# Mutating a minibinder against a glyoxalase superfamily protein

The target, a glyoxalase/bleomycin resistance protein/dioxygenase superfamily protein from Mycobacteriales: MKAEDLFHMGIVSDDPSATREQLTALLGYEWGPAIGGPTAVTLPSGEVTLEFGCSYSVSVPRLEVVAAIPGTLWEPVAGSGIHHLGYWSDDIGADTAELVRGGYVVEATRSAGGLPFFAFLRGDNGIRMELVTRAAEPMMQPCWAAQS

The starting design, a 71-residue minibinder: MFTFRYKKIIIEVKSPEVENNPEKYSEIFSKTLERFDDLLDGDDEKLVKGILELLNFINIKDLKEKVYLEK

Folding the sequences together gives this model.
Amino acid sequence: MKAEDLFHMGIVSDDPSATREQLTALLGYEWGPAIGGPTAVTLPSGEVTLEFGCSYSVSVPRLEVVAAIPGTLWEPVAGSGIHHLGYWSDDIGADTAELVRGGYVVEATRSAGGLPFFAFLRGDNGIRMELVTRAAEPMMQPCWAAQS
Amino acid sequence: MFTFRYKKIIIEVKSPEVENNPEKYSEIFSKTLERFDDLLDGDDEKLVKGILELLNFINIKDLKEKVYLEK
């Protein structure tokens, strides 16, 4: 995993529409379609199904705005307002193990067809990283396509 | 109806977005299936499940899809 693999910054918001509208009005951000839905996620406490709602910017450097899920790691962040740094990974298992050796703790994982799809990890310094499998990159292209 | 075939896997999609952009989505499906197939070592049942889960997450507007093994 390399610095160049950073592909998005995530923001968690209690009012995603208002957040997107403000970023558009102030900075000219354009937004792809709403994505998500019921998604099985593995937490330290076990597997749960969570209702995700998120949008990626068409604009780069890319942002992701995620609807808050109270009681989970997907809650708004005081201070910076940045929830996570999202990286492409060619081997989520290996990259997760390396981050854990560096003092990071796994907060959530998701699989697709038994392959790791994403992993969220957080360090003692407060940095939260999301690893996303690069194998899914082609399928994710519509997530940041301009809406007609 | 858009239909895409990869080995024994059939993807059937009903969506104006996909049907109006068949070359784009053929490329998307081809690249994704090739990468997942390599990582799954040819486990076709896991591949079908993985692709279906990805399609459900990206939530293409008005999408109805089936992903299954031929015979």

The site on the target was largely nonpolar, comprising a helical stretch from R134 to C143, a strand-and-turn region from R110 to F117, and a loop carrying I35 and G36. The binder covered it with its second and third helices. All structures here, and all judgments of whether binding rose, fell or held, were computed rather than measured. Each step was compared with the working design, the best up to that point.

Step 1. The complex bearing R35->G + F36->K + L54->E + L55->Y was predicted to be far looser than the starting one, and the mutations were dropped. Binder F36 had rested on target L115, A135 and A136, and binder L54 on target F117, A136 and M139. The variant could not be placed reliably, but burying charges against these nonpolar residues was plausibly costly.

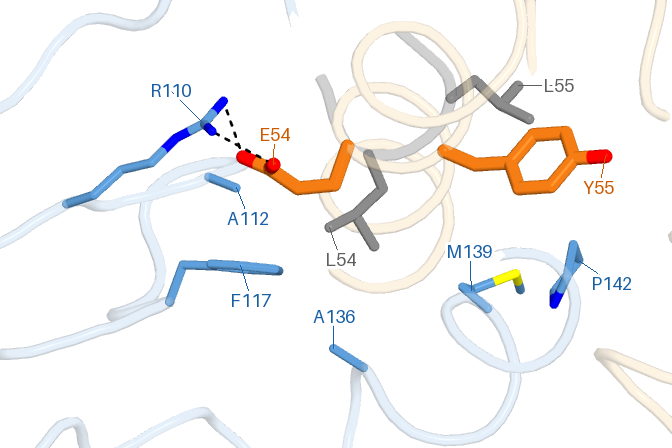
L54->E + L55->Y near target F117, A136 and M139, with old side chains gray, new ones orange and target residues blue. Only one of the repeated predictions is pictured each time, with dashes for its possible hydrogen bonds; only those that persist from model to model count as bonds in the text.

Step 2. Introducing R35->E + L39->K + G50->A + I58->V was predicted to leave binding intact, so the starting design stayed. On helix 2, binder position 35 lost its hydrogen bond to the target R134 backbone, while K39 gained one to the target D90 backbone, perhaps compensating. On helix 3, the smaller V58 still reached target M139 and C143.

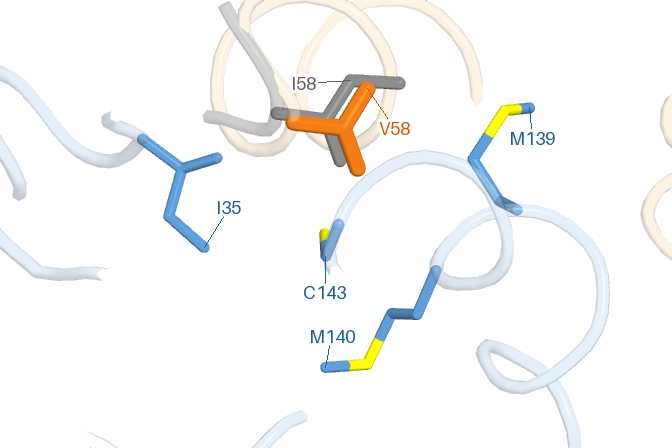
I58->V near target I35, M139 and C143.

Step 3. On the prediction, Y25->R + I28->V + K46->L + F57->T made binding much weaker, and the set was discarded. Binder F57, on helix 3, had lain against target I35, G36 and R110, while binder Y25 and I28 had met target P142. No dependable pose emerged, so the loss of aromatic surface was only a possible cause.

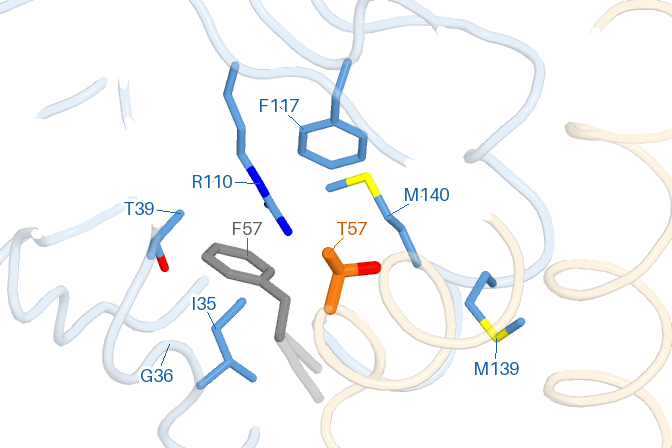
F57->T, overlaid on the earlier pose, near target I35, G36 and R110.

Step 4. The K46->R + E53->D + L54->R + F57->L variant showed far poorer predicted binding and was set aside. Its placement was uncertain. These helix 3 mutations put a charge where binder L54 had met a nonpolar patch, removed the F57 ring, and shortened E53, which had hydrogen-bonded to the target G113 backbone. Any could have contributed.

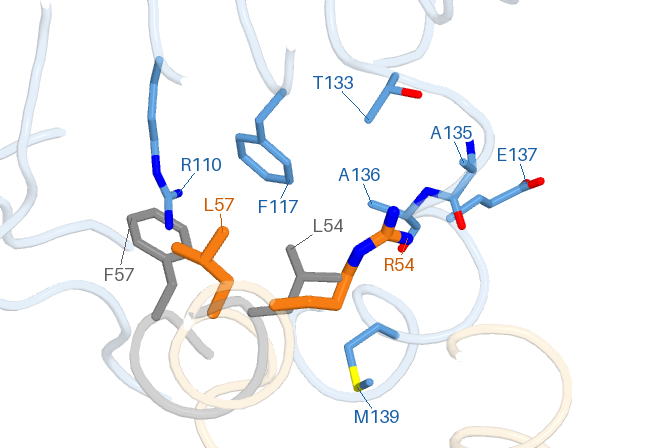
F57->L + L54->R, overlaid on the earlier pose, near target R110, F117 and M139.

Step 5. Predicted binding under I28->S + T32->K + F36->L + G50->W was severely impaired, and nothing was kept. Binder T32 had hydrogen-bonded to the target M139 backbone, and binder G50 had grazed target A112 and G113. Lysine and tryptophan may have been too large for those spaces, though there was no trustworthy pose to check.

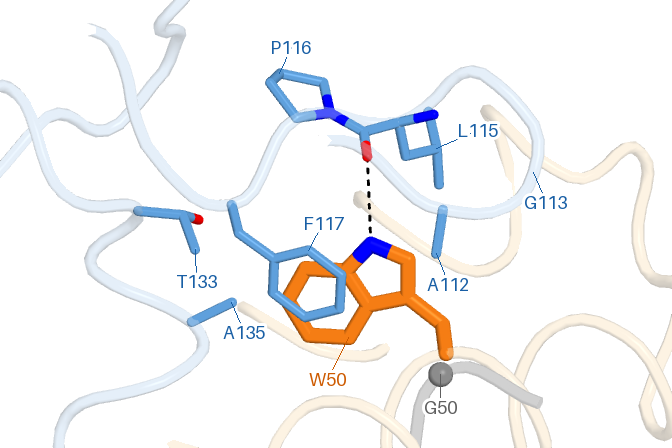
G50->W near target A112, G113 and L115.

Step 6. The complex bearing T32->V + R35->N + L40->D + N59->F was modelled as looser, so the working design stood. Lacking a hydroxyl, binder V32 lost the hydrogen bond to target M139, and binder positions 39 and 40 no longer sat snugly on target L115. These losses apparently outweighed new contacts from binder N35 to the target A135 backbone and from binder F59 to target P142.

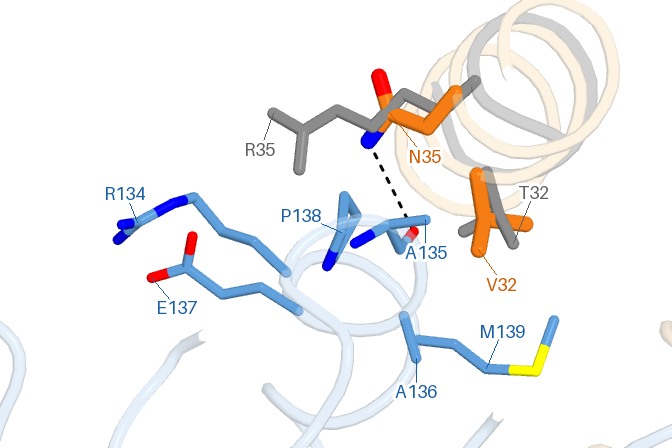
R35->N + T32->V near target R134, A135 and M139.

Step 7. Introducing K46->S + E53->L + N56->S + F57->T was predicted to lower binding sharply, and the set was dropped. Binder S56 and T57 hydrogen-bonded to target R110, and binder S46 to target G113. However, binder position 57 lost its packing against target I35 and G36 and its backbone bond to G36. Added polar contacts seemed a poor exchange for the ring.

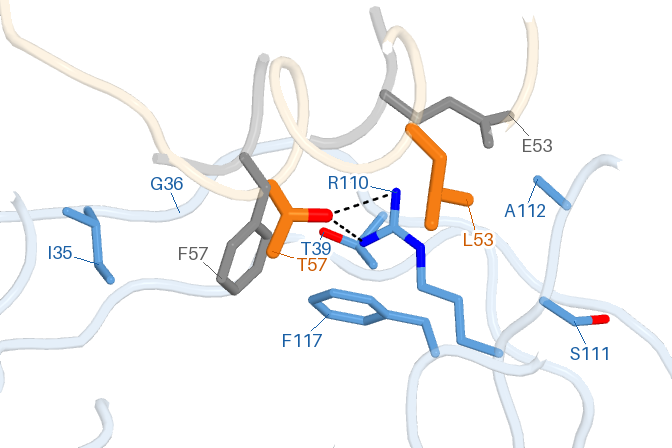
F57->T + E53->L near target I35, G36, R110 and F117.

Step 8. On the prediction, R35->N + G50->A made binding stronger, and this became the working design. Binder N35 hydrogen-bonded to the backbone of target A135 in place of R134. The new methyl of binder A50 met target A112, and binder E53 gained a backbone hydrogen bond to target R110. Alanine may also have steadied helix 3, but neither mutation was tested alone.

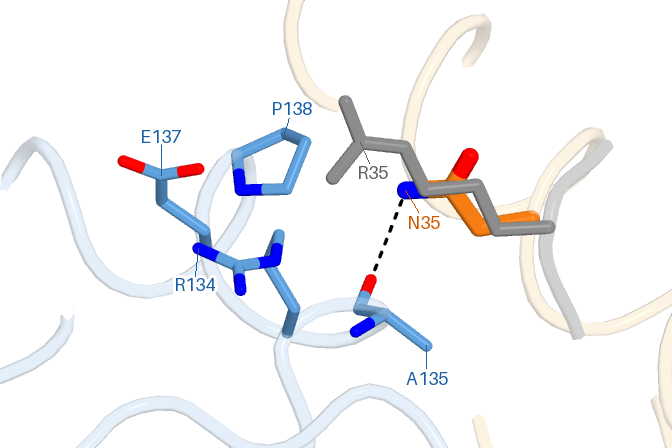
R35->N near target R134, A135 and P138.

Step 9. The N35->R + A50->L variant showed poorer predicted binding and was not kept. Binder R35 recovered its original contacts and L50 reached target A112 and G113, but binder E53 lost its hydrogen bonds to target R110 and G113. The bulkier leucine may have nudged helix 3 away from the target's turn.

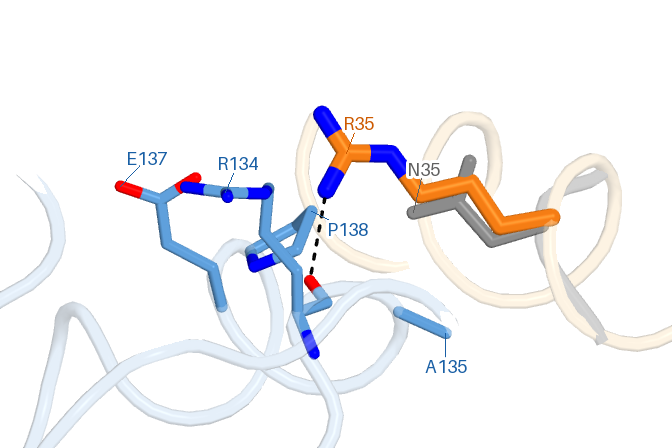
N35->R near target R134, A135 and P138.

Step 10. Computed binding under A50->S + L54->A was greatly impaired, and the pair was discarded. Binder S50 hydrogen-bonded to the target A112 backbone and binder A54 still touched target F117, so the contacts alone did not explain so large a fall. Trimming leucine may have left a cavity.

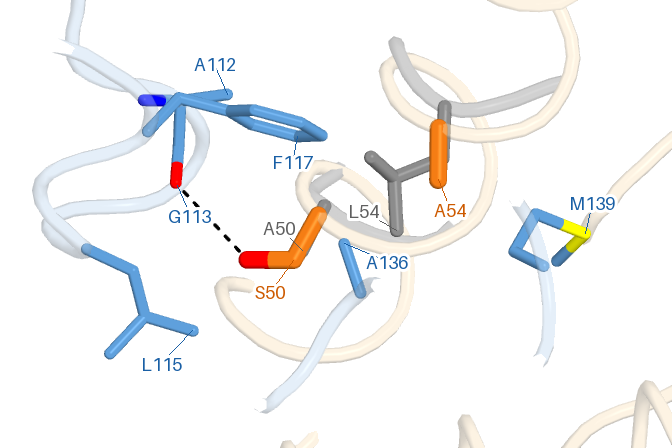
A50->S + L54->A near target A112, F117 and M139.

Step 11. The complex bearing K24->H + T32->S + F36->L + I58->L was predicted to be much looser, leaving the working design in place. Binder S32 and L58 kept their predecessors' contacts. Binder L36, however, no longer reached target L115 or A136, and neighbouring N35 lost its hydrogen bond, suggesting that leucine could not span the patch as the ring had.

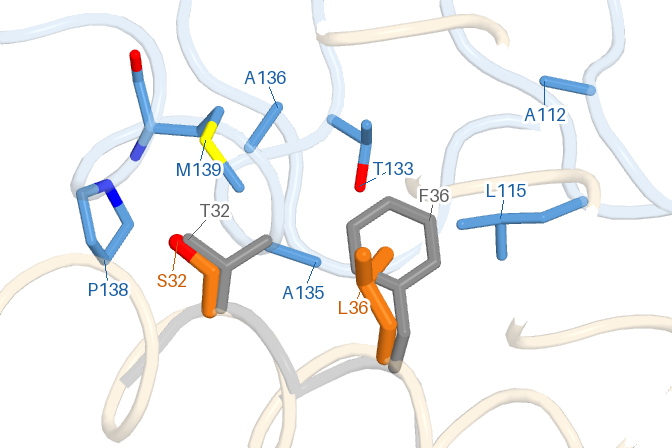
F36->L + T32->S near target L115, A135, A136 and M139.

Step 12. Introducing F36->Y + L39->N + L54->R + I58->A was expected to lower binding steeply, and none was retained. The model gave no reliable arrangement. Polar groups facing target L115 and F117, and less bulk against target M139 and C143, were all plausible liabilities.

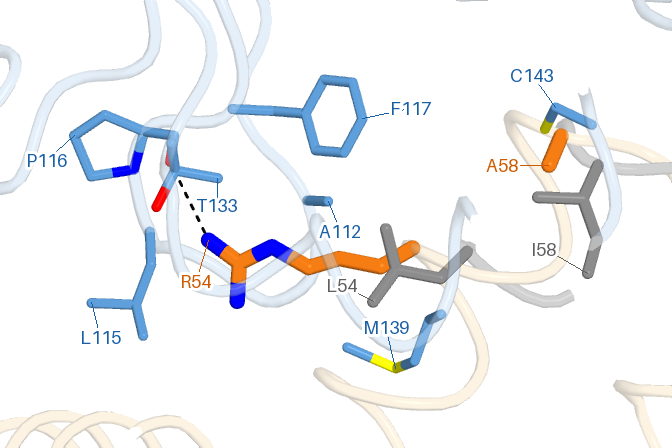
L54->R + I58->A near target F117, M139 and C143.

Step 13. On the prediction, E53->I + L55->I + I58->V + I60->F made binding stronger, and all four joined N35 and A50 in the working design. Binder I60, in the loop after helix 3, had made no lasting contact, whereas F60 lay on target M139 and P142. Binder I53 gave up glutamate's hydrogen bonds but stayed against target A112, V58 kept its partners, and I55 only brushed target M139. The added ring was an attractive explanation, although no variant isolated it.

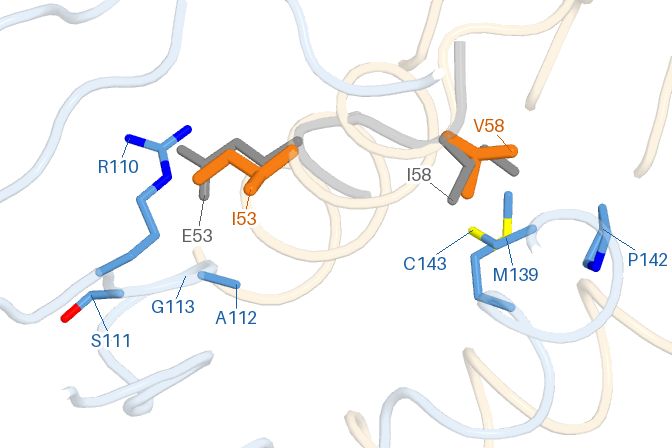
E53->I + I58->V near target A112, M139 and C143.

Step 14. The Y25->F + I28->A + T32->V + F36->Y variant showed far poorer computed binding and was dropped. Its pose was unresolved. On helix 2, the mutations removed the hydroxyl that had bonded to target M139, shrank a side chain covering target M139 and P142, and added a hydroxyl at binder position 36, any of which might have hurt.

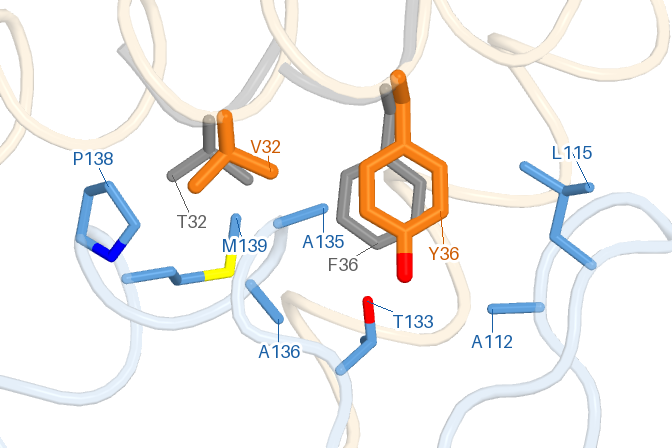
F36->Y + T32->V near target L115, A135 and M139.

Step 15. Predicted binding under K49->E + I53->S was preserved, and the working design was left unchanged. Binder position 49 only skimmed target G113 with either charge. Binder S53 still touched target A112 and added hydrogen bonds to target R110, suggesting that this position accepted polar and nonpolar residues alike.

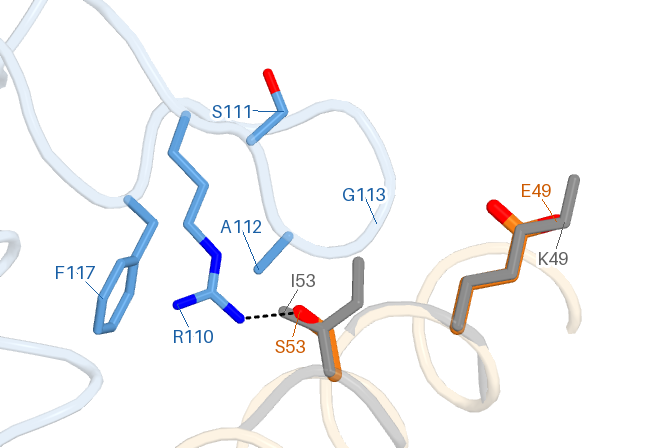
I53->S + K49->E near target R110, A112 and G113.

Step 16. The complex bearing Y25->E + K31->R + F36->M + N59->S was modelled as far looser, and the set was discarded. The variant could not be positioned with confidence. Losing the binder rings that had covered target P142 and the patch around target L115 may have been responsible.

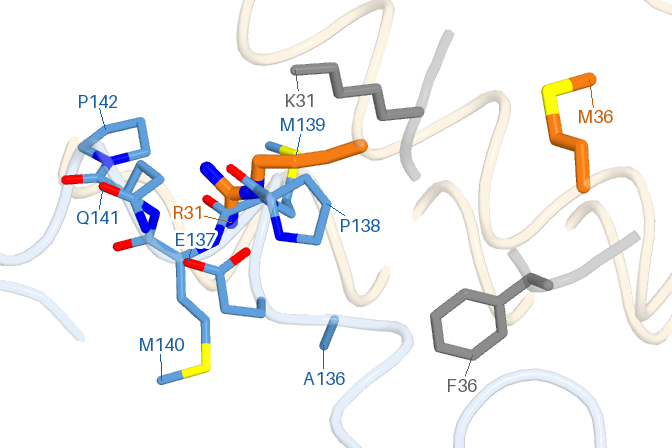
F36->M + K31->R, overlaid on the earlier pose, near target A136, P138 and M139.

Step 17. Introducing K31->I + F36->Y + L40->V + I55->E was predicted to lower binding greatly, and nothing was carried forward. The three mutated helix 2 residues kept their partners, but binder E55 made no stable contact. Binder A50 left target A112, and the backbone bond to target G36 passed from binder F57 to N56. Helix 3 may have shifted, though the contacts did not single out a cause.

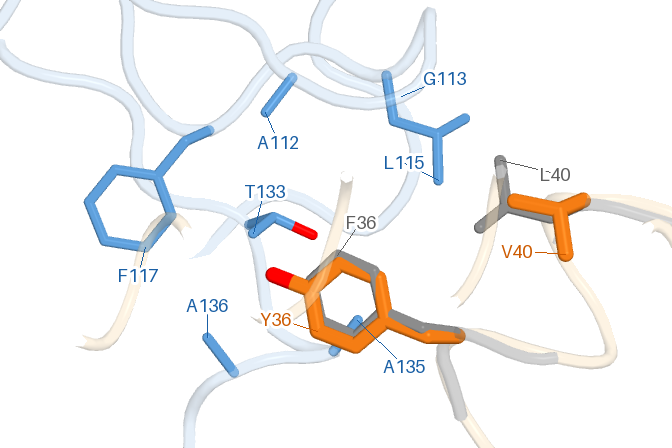
F36->Y + L40->V near target L115, A135 and A136.

The best design overall came from step 13. It carried R35->N + G50->A + E53->I + L55->I + I58->V + I60->F and was predicted to bind far better than the start, with a confidently modelled interface.

Its sequence: MFTFRYKKIIIEVKSPEVENNPEKYSEIFSKTLENFDDLLDGDDEKLVKAILILINFVNFKDLKEKVYLEK

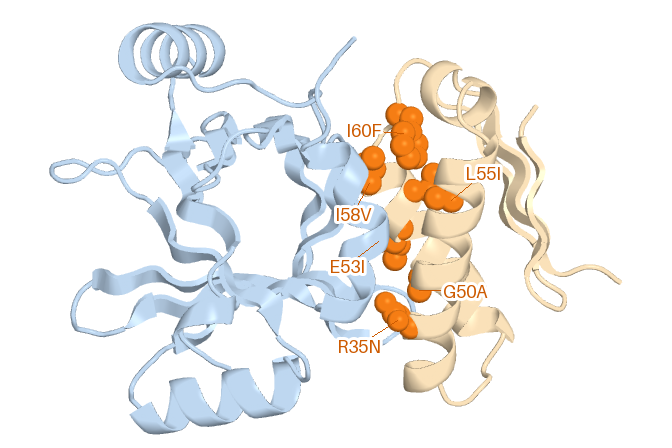
The final complex, with the target pale blue, the binder pale orange and side chains that differ from the start as orange spheres.

Taken together, the predictions favored a hydrophobic binder core: F36 across target L115, A135 and A136, L54 against target F117, A136 and M139, and F57 beside target I35 and F117, its backbone bonded to target G36. Every variant altering one of these fared far worse, though always alongside other mutations. Short polar side chains, T32 and N35, suited the target backbone at M139 and A135, respectively.

Around that core, the predictions favored alanine at binder position 50, valine or isoleucine at 58, and phenylalanine at 60, joining binder Y25 and I28 around target P142. Binder positions 49 and 53 appeared more permissive. They argued against charge or lost bulk at 54, replacing the phenylalanines at 36 and 57, large residues at 50, and trading core packing for extra hydrogen bonds.